Target, general stress protein 26 from the Terrabacteria group: MPEASTVDDPSESVGLLTEKTKDVRFAMMTTIGADGEPHCRPMATTDVGPDGVLWFFTSTDSQKARDVAANPNVGLGYADPGDNLWVSVTGTAELVRDRAKVQELWSAPLKAFFPDGPEDPEVALLRVTPTKGEVWDGPSSAVGRAVAFARTLASGAQTPPGDDVKLEFPGR

Starting design, a 65-residue minibinder: SDEEIERLAQQVAAAIAANKAFLRDNGIDFDEQAFTVDFEEFGLVGIMYFYKDGSFTMKMRRKKH

Backbone model:
């Protein structure tokens, strides 16, 4: 069974997070409401910023924006079962209305979700600062083990097959 | 297509399962509990249920009211 390792250099943690998430179509973002209820939704994957921050587009009048205002702790889950890849990120989120940043990150495909474009005052960003993460990158021949790995994560078992790498972000 | 929807459901479930440690840290028991997944821009809601063996079910429906 593979042994877990730890990356505690912030620059190396950011690099690994970037490498492992760049080709995963979406992250599942979990937020906690003021009543303690979890809410989950898919968020289109964006590049990890050079400072290790993740940016996601959102409407200012969304449940996730309200949840973050009440409880800034968020979880991000990335999975590519075909490649035996799972990434978990814990971080803190902040709603950001900076129009310059919206314009900087804007891309044409976002018009499907925000048809009025980047000038729409309801377009905002969630800035997620990771505080810890975990990457599991299993053997490519382990399609059946990809199902077992997802089951292991859901059950809370500590010994999944493949490489298990903990990411730390000291000073955060 | 139905095949594409099933692949999406499997990927969504795996991504939520990856968040299990976060949920536990926030006092939320992941197993034997229904979760709502909100596909905001598509007006759809998925209701997922995770079993202790790691298997899951998911139903998609349009948001109402």
């Amino acid at each position: 069974m593979p042994e877990a390792s730890t990356v505690d250099d912030p620059s190396e943690s950011v690099g690994l997070l970037t490498e492992k998430t760049k080709d995963v179509r979406f992250a599942m973002m979990t937020t906690i409401g003021a009543d303690g209820e979890p809410h989950c939704r898919p968020m289109a994957t964006t590049d990890v910023g050079p400072d290790g921050v993740l940016w996601f587009f959102t409407s200012t009048d969304s449940q996730k924006a309200r949840d973050v205002a009440a409880n800034p702790n968020v979880g991000l889950g990335y999975a590519d079962p075909g490649d035996n890849l799972w990434v978990s990120v814990t971080g803190t989120a902040e709603l950001v209305r900076d129009r310059a940043k919206v314009q900087e990150l804007w891309s044409a495909p976002l018009k499907a979700f925000f048809p009025d474009g980047p000038e729409d005052p309801e377009v905002a960003l969630l800035r997620v600062t990771p505080t810890k993460g975990e990457v599991w990158d299993g053997p490519s021949s382990a399609v059946g083990r990809a199902v077992a790995f997802a089951r292991t994560l859901a059950s809370g078992a500590q010994t999944p097959p493949g490489d298990d790498v903990k990411l730390e972000f000291p000073g955060r | 297509s139905d095949e594409e929807i099933e692949r999406l459901a499997q990927q969504v479930a795996a991504a939520i399962a990856a968040n299990k440690a976060f949920l536990r840290d926030n006092g939320i028991d992941f197993d034997e509990q229904a979760f709502t997944v909100d596909f905001e821009e598509f007006g759809l809601v998925g209701i997922m249920y995770f079993y202790k063996d790691g298997s899951f079910t998911m139903k998609m429906r349009r948001k109402k009211h």

The site lies mostly on the target's β-strands. The binder's first helix runs across them, with L8, Q11 and V12 against target F26, A15 and I16 against target M28, and N19 hydrogen bonding to the sheet. Further along, binder F22 rests on a patch formed by target T30, I32, N73, V74 and G75. The binder's first strand lies beside target residues P38 to P42, pairing its backbone with target C40, and E41 in the binder's next loop reaches target F113.

All structures here are computed, and every verdict on binding comes from a predicted score for the interface, with nothing measured. Each candidate is made from, and compared with, the best design so far, which I call the baseline.

## Candidate 1: V12S

V12S ranks better than the starting design and becomes the baseline. In the binder's first helix, valine touches target F26 and M28, whereas the smaller, polar serine keeps only M28.

The surroundings adjust too. Binder A15 gains target G77, and binder F39 gains target M28. Binder N19 gives up hydrogen bonds to target T30 and the M28 backbone while forming one to S88, and binder E40 loses its salt bridge to target K64. Removing a β-branched side chain may let the helix settle more comfortably, though with so many contacts changing the cause is uncertain.

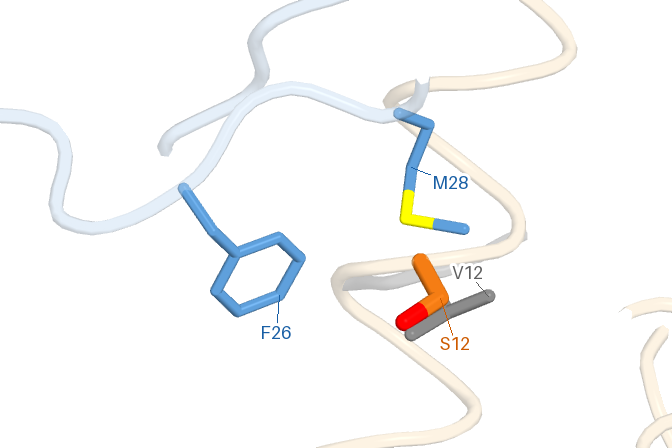
V12S beside target F26 and M28, with the old side chain in gray, the new one in orange and target residues in blue. Each close-up shows one of several predicted models, with close polar atoms joined by dashes; the text follows the consensus of the predictions, so the two can differ.

## Candidate 2: Q33H+G46A

Q33H+G46A is predicted to strengthen binding, so both substitutions are carried forward. Q33, in a binder loop, has no steady contact with the target, but histidine there hydrogen bonds to target E37 and lies against P38. Nearby, binder T36 gains a backbone hydrogen bond with target C40, while binder F39 leaves target M28.

Position 46, in the binder's second strand, makes no lasting target contact as glycine or alanine. Histidine, with a ring that can both pack and hydrogen bond, offers the more visible explanation, but the pair does not separate its effect from alanine's.

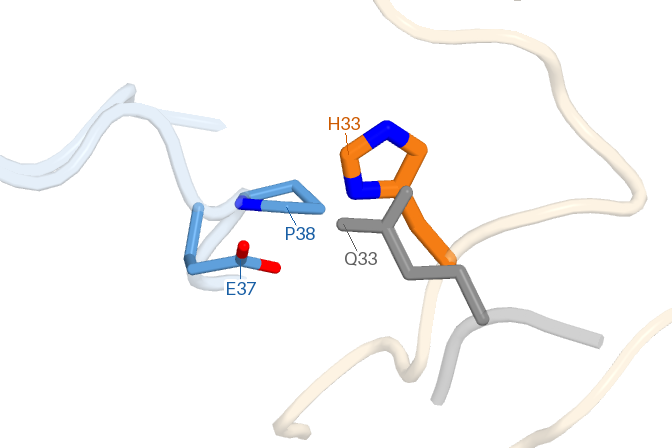
Q33H with target E37 and P38, the old binder laid onto the new pose.

## Candidate 3: V37M

With V37M, the design is far less likely to bind, by the model. V37 sits in the binder's first strand and packs against target M28 and C40. The methionine version cannot be placed reliably on the target, so there are no new contacts to read. Valine is compact and favors strands, and I would infer that a longer side chain fits poorly here.

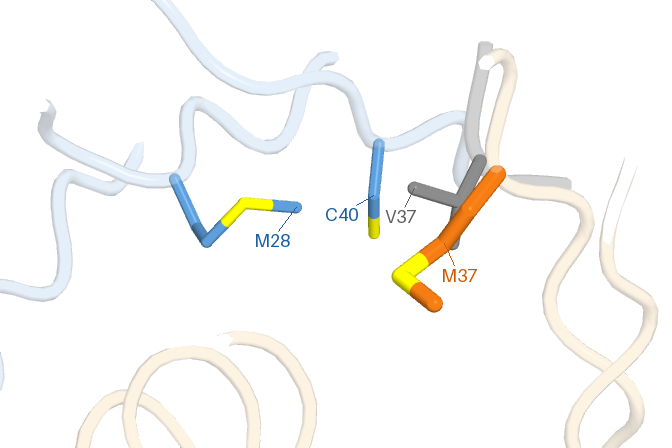
V37M next to target M28 and C40.

## Candidate 4: F22L

F22L ranks far worse than the baseline. On the binder's helix, the phenylalanine ring covers a broad patch made of target T30, I32, N73, V74, G75 and T90. With leucine, no convincing bound arrangement emerges. Leucine is still hydrophobic, but it is smaller and branched, which suggests that this patch needs reach and shape as well as a greasy side chain.

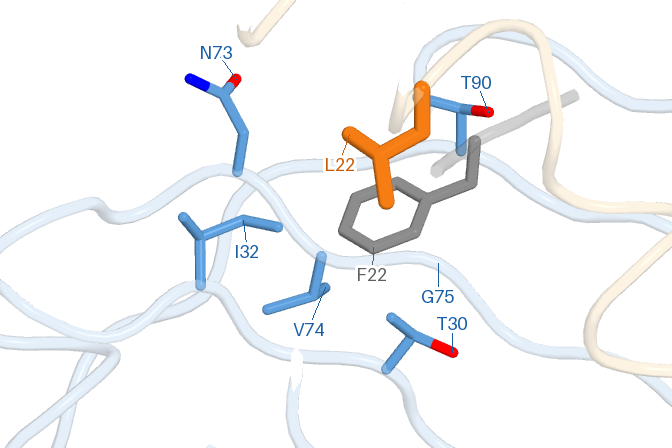
F22L among target T30, I32, N73, V74, G75 and T90.

## Candidate 5: N19A

N19A is predicted to destabilize the complex greatly. From the binder's helix, asparagine lies against target G75 and hydrogen bonds to target S88 and the backbone of L76. Alanine only grazes target T30.

The binder also shifts: its Q11 loses the hydrogen bond to the backbone of target A79, and its I16 comes away from target M28 and C40. An amide can both donate and accept hydrogen bonds, so N19 probably holds the helix in register in a way that a methyl group cannot.

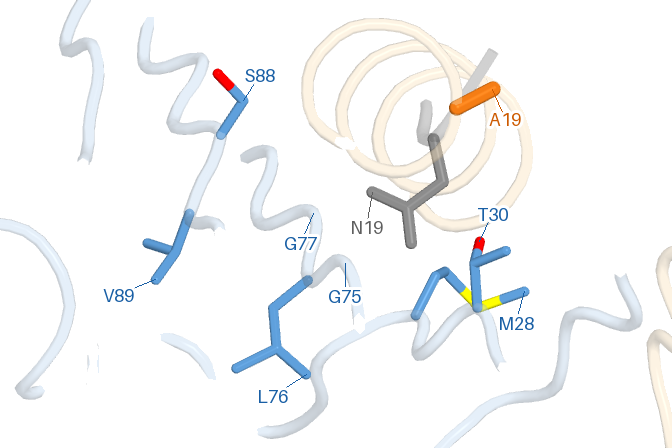
N19A with target M28, T30, G75, L76, G77, S88 and V89.

## Candidate 6: L23Y

L23Y comes out about level with the baseline by the score and is not kept. Leucine at this position in the binder's helix just brushes target T30, and tyrosine packs against it properly. Meanwhile, binder A15 loses target M28 and binder F22 loses target T90. The larger ring seems to be tolerated, with its gain perhaps offset by what its neighbors give up.

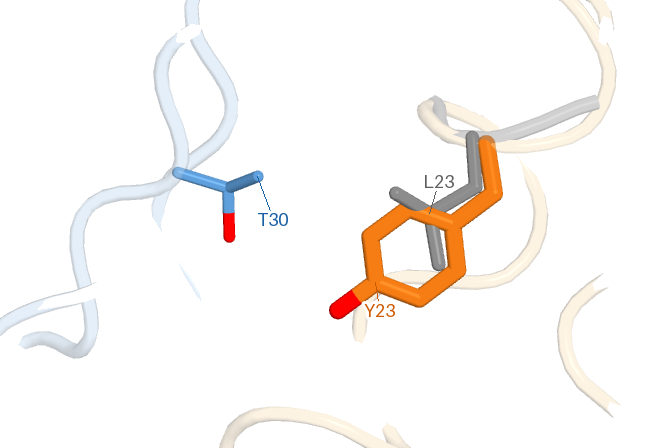
L23Y beside target T30.

## Candidate 7: H33L

H33L is predicted to weaken binding sharply. Histidine ties this binder loop to target E37 and P38, while leucine makes no stable contact with the target. The binder moves, and its A18 loses contact with target W86. Leucine's side chain cannot hydrogen bond to a glutamate, so the loss of that polar link is a plausible cause.

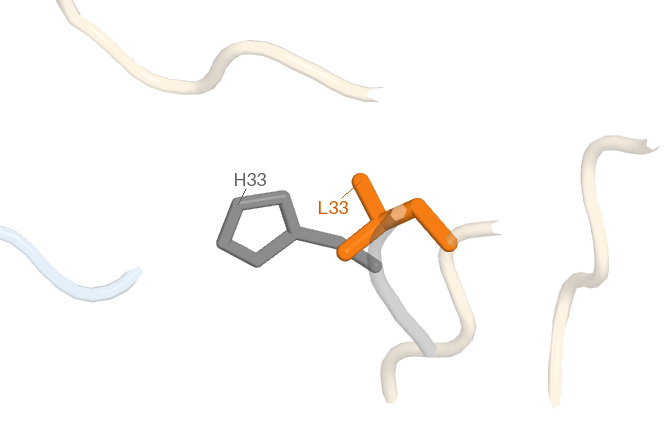
H33L with the old binder laid onto the new pose and no target residue near enough to draw.

## Candidate 8: N19A+H33I

N19A+H33I is far inferior by the score. Binder A19 again just skims target T30, without asparagine's hydrogen bonds to target L76 and S88. Binder I33 still touches target P38 but has no bond to E37, and the binder adopts a different pose. Since N19A alone already causes a large drop, this pair says little about the cost of isoleucine itself.

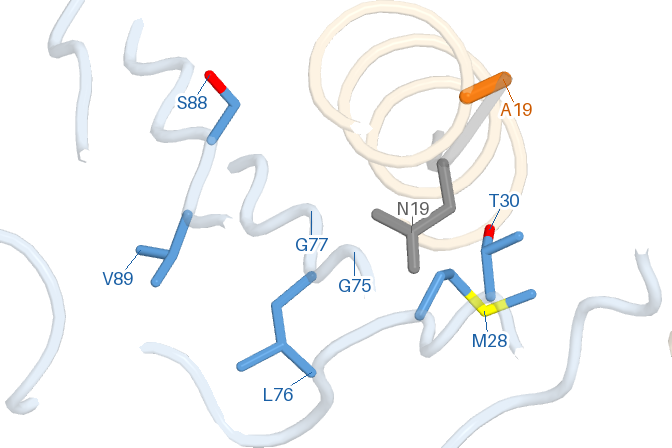
The N19A substitution of this pair, with target M28, T30, G75, L76, G77, S88 and V89.

## Candidate 9: V37F

V37F makes binding much less likely, according to the model. Where valine fits against target M28 and C40, phenylalanine yields no trustworthy pose. A flexible chain and a rigid ring have now both fared badly at binder position 37. Both are hydrophobic and larger than valine, which points toward limited room beside the paired strands.

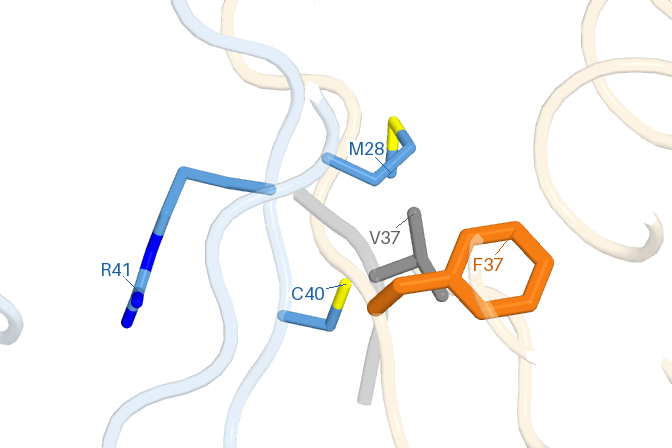
V37F near target M28, C40 and R41.

## Candidate 10: F30M

F30M is superior by the score and joins the baseline. Neither phenylalanine nor methionine at this binder loop position touches the target consistently, although the pose shifts. The contacts do not explain the gain. A more flexible side chain might alter how the loop sits between helix and strand, but that is conjecture.

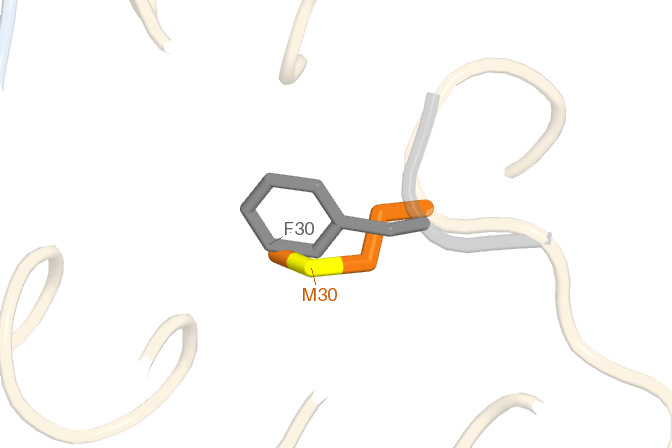
F30M with the old binder laid onto the new pose; no target residue lies close enough to be shown.

## Candidate 11: D38L

D38L ranks much worse than the new baseline. In the binder's first strand, both aspartate and leucine make the backbone hydrogen bond with target C40, so the direct contact is unchanged. The visible loss is next door, where binder V37 no longer reaches target M28.

That seems a small change for so large a drop. Aspartate's negative charge may suit the neighborhood of target R41, although no salt bridge is seen.

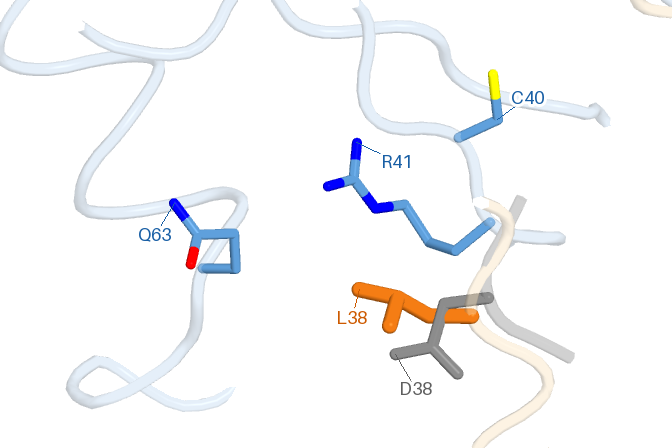
D38L with target C40, R41 and Q63.

## Candidate 12: F22M+F35V

F22M+F35V is predicted to weaken binding. Methionine at binder position 22 reaches the same target residues as phenylalanine: T30, I32, N73, V74, G75 and T90. In the binder's strand, F35 rests on target P38, whereas valine makes only glancing contact with P38 and C40.

Elsewhere, binder S12 regains target M28, and binder L23 picks up target I32 and P38. Binder L8, I28 and V37 lose target F26, P38 and M28, respectively. Giving up either ring could loosen the fit, and the blame cannot be divided between them.

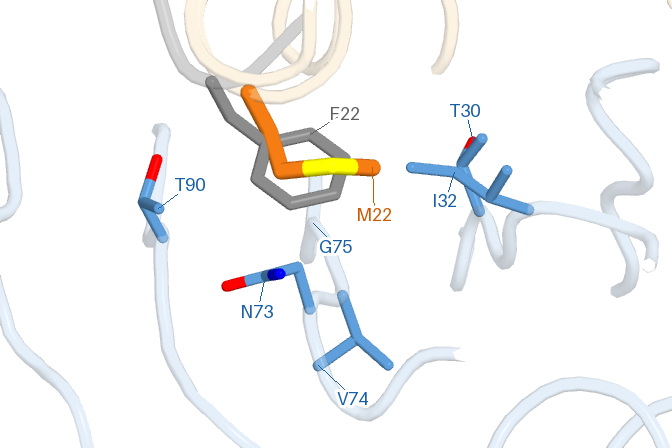
The F22M substitution of this pair, with target T30, I32, N73, V74, G75 and T90.

## Candidate 13: V37M+E41Q

For V37M+E41Q, the prediction is a strongly destabilized complex. Despite its greater length, binder M37 hardly touches target M28 and C40, where valine packs well. The helix suffers too, as binder A15 loses target Y78 and binder I16 loses target M28, although binder Q10 gains target V147.

In the binder's loop, Q41 lies against target F113 just as glutamate does. V37M is the likelier culprit given its earlier result alone, but an effect of removing the charge is not excluded.

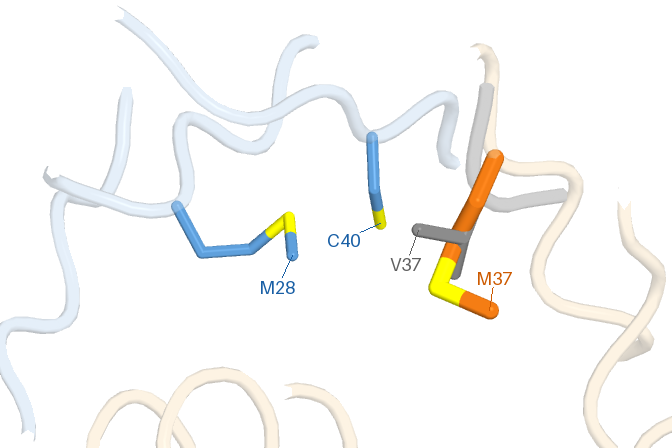
The V37M substitution of this pair, beside target M28 and C40.

## Candidate 14: A17T

A17T leaves the ranking essentially unchanged, and the baseline stands. Alanine at this spot on the binder's helix has no steady partner. Threonine reaches target A150 and L153, while binder A15 loses target Y78. The added contacts lie outside the main site and apparently bring no net benefit.

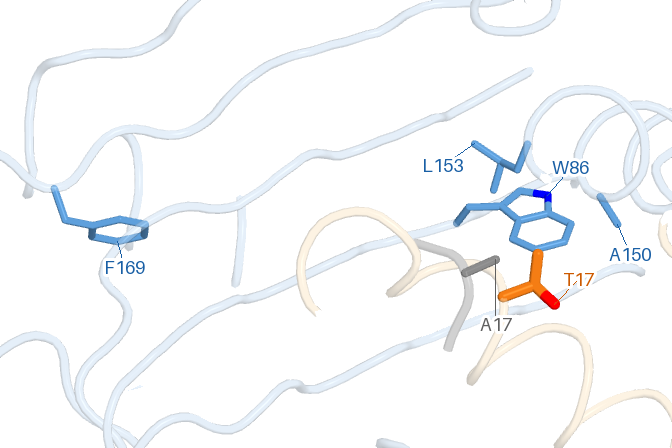
A17T with target W86, A150, L153 and F169.

## Candidate 15: H33I

H33I on its own is far inferior to the baseline by the score. Histidine's hold on target E37 and P38 gives way to a complex with no dependable pose. Together with H33L, this suggests that an aliphatic side chain of similar bulk is not enough in this binder loop, and that the hydrogen bond or the flat ring matters.

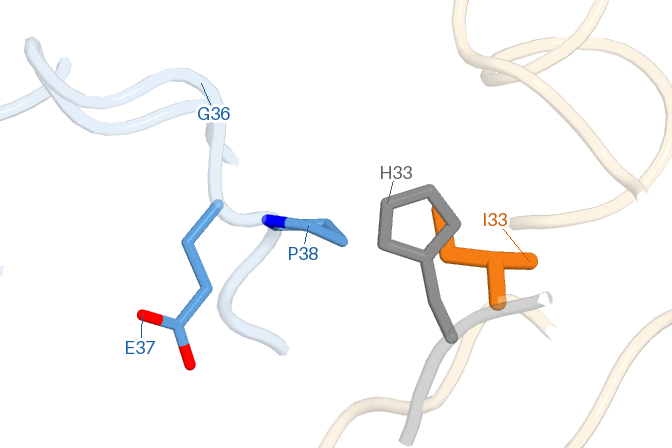
H33I near target G36, E37 and P38.

## Candidate 16: F35Y

F35Y is about as likely to bind as the baseline, by the model, and is not adopted. Tyrosine keeps the ring against target P38 and also touches C40. Binder T36 adds a backbone hydrogen bond with target P38, and binder Q10 and A14 reach target V147 and A146, respectively. The hydroxyl appears to be accommodated, but the extra contacts do not improve the ranking.

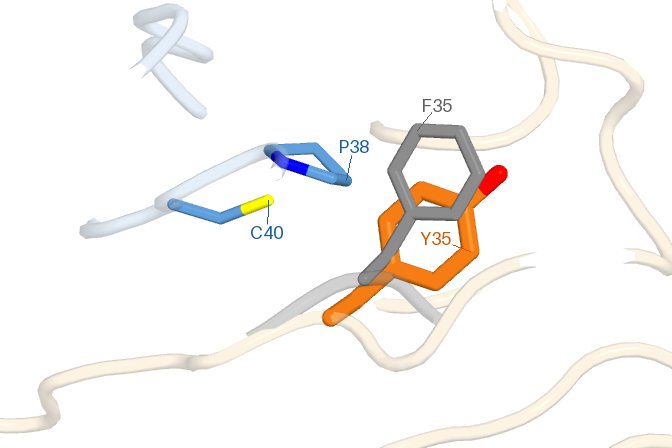
F35Y beside target P38 and C40.

## The resulting design

The best design is candidate 10, which carries V12S+F30M+Q33H+G46A. It ranks far better than the start, and its interface is predicted with confidence.

Final sequence: SDEEIERLAQQSAAAIAANKAFLRDNGIDMDEHAFTVDFEEFGLVAIMYFYKDGSFTMKMRRKKH

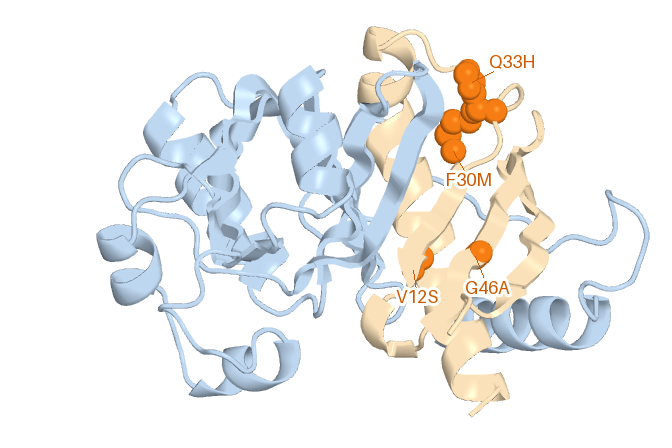
The whole final complex, with the target in pale blue, the binder in pale orange and side chains that differ from the start as orange spheres.

## What this target wants

The predictions favor a helix laid across the target's sheet, alongside a strand whose T36 and D38 pair with the backbone of target C40. On the binder's helix, they favor asparagine at 19 to hydrogen bond with target S88, phenylalanine at 22 to cover the patch around target T30 and I32, and serine over valine at 12.

In the binder's loop, they favor histidine at 33, facing target E37 and P38, and methionine over phenylalanine at 30, for reasons the contacts leave open. Along its strand, either phenylalanine or tyrosine suits 35, compact valine suits 37 against target M28 and C40, and aspartate is preferred to leucine at 38.

The binder changes to avoid, by these predictions, are larger side chains at 37, leucine at 22, and aliphatic replacements for the polar residues at 19, 33 and 38. Extra contact from positions 17, 23 or 35 is tolerated but brings no clear predicted gain in binding.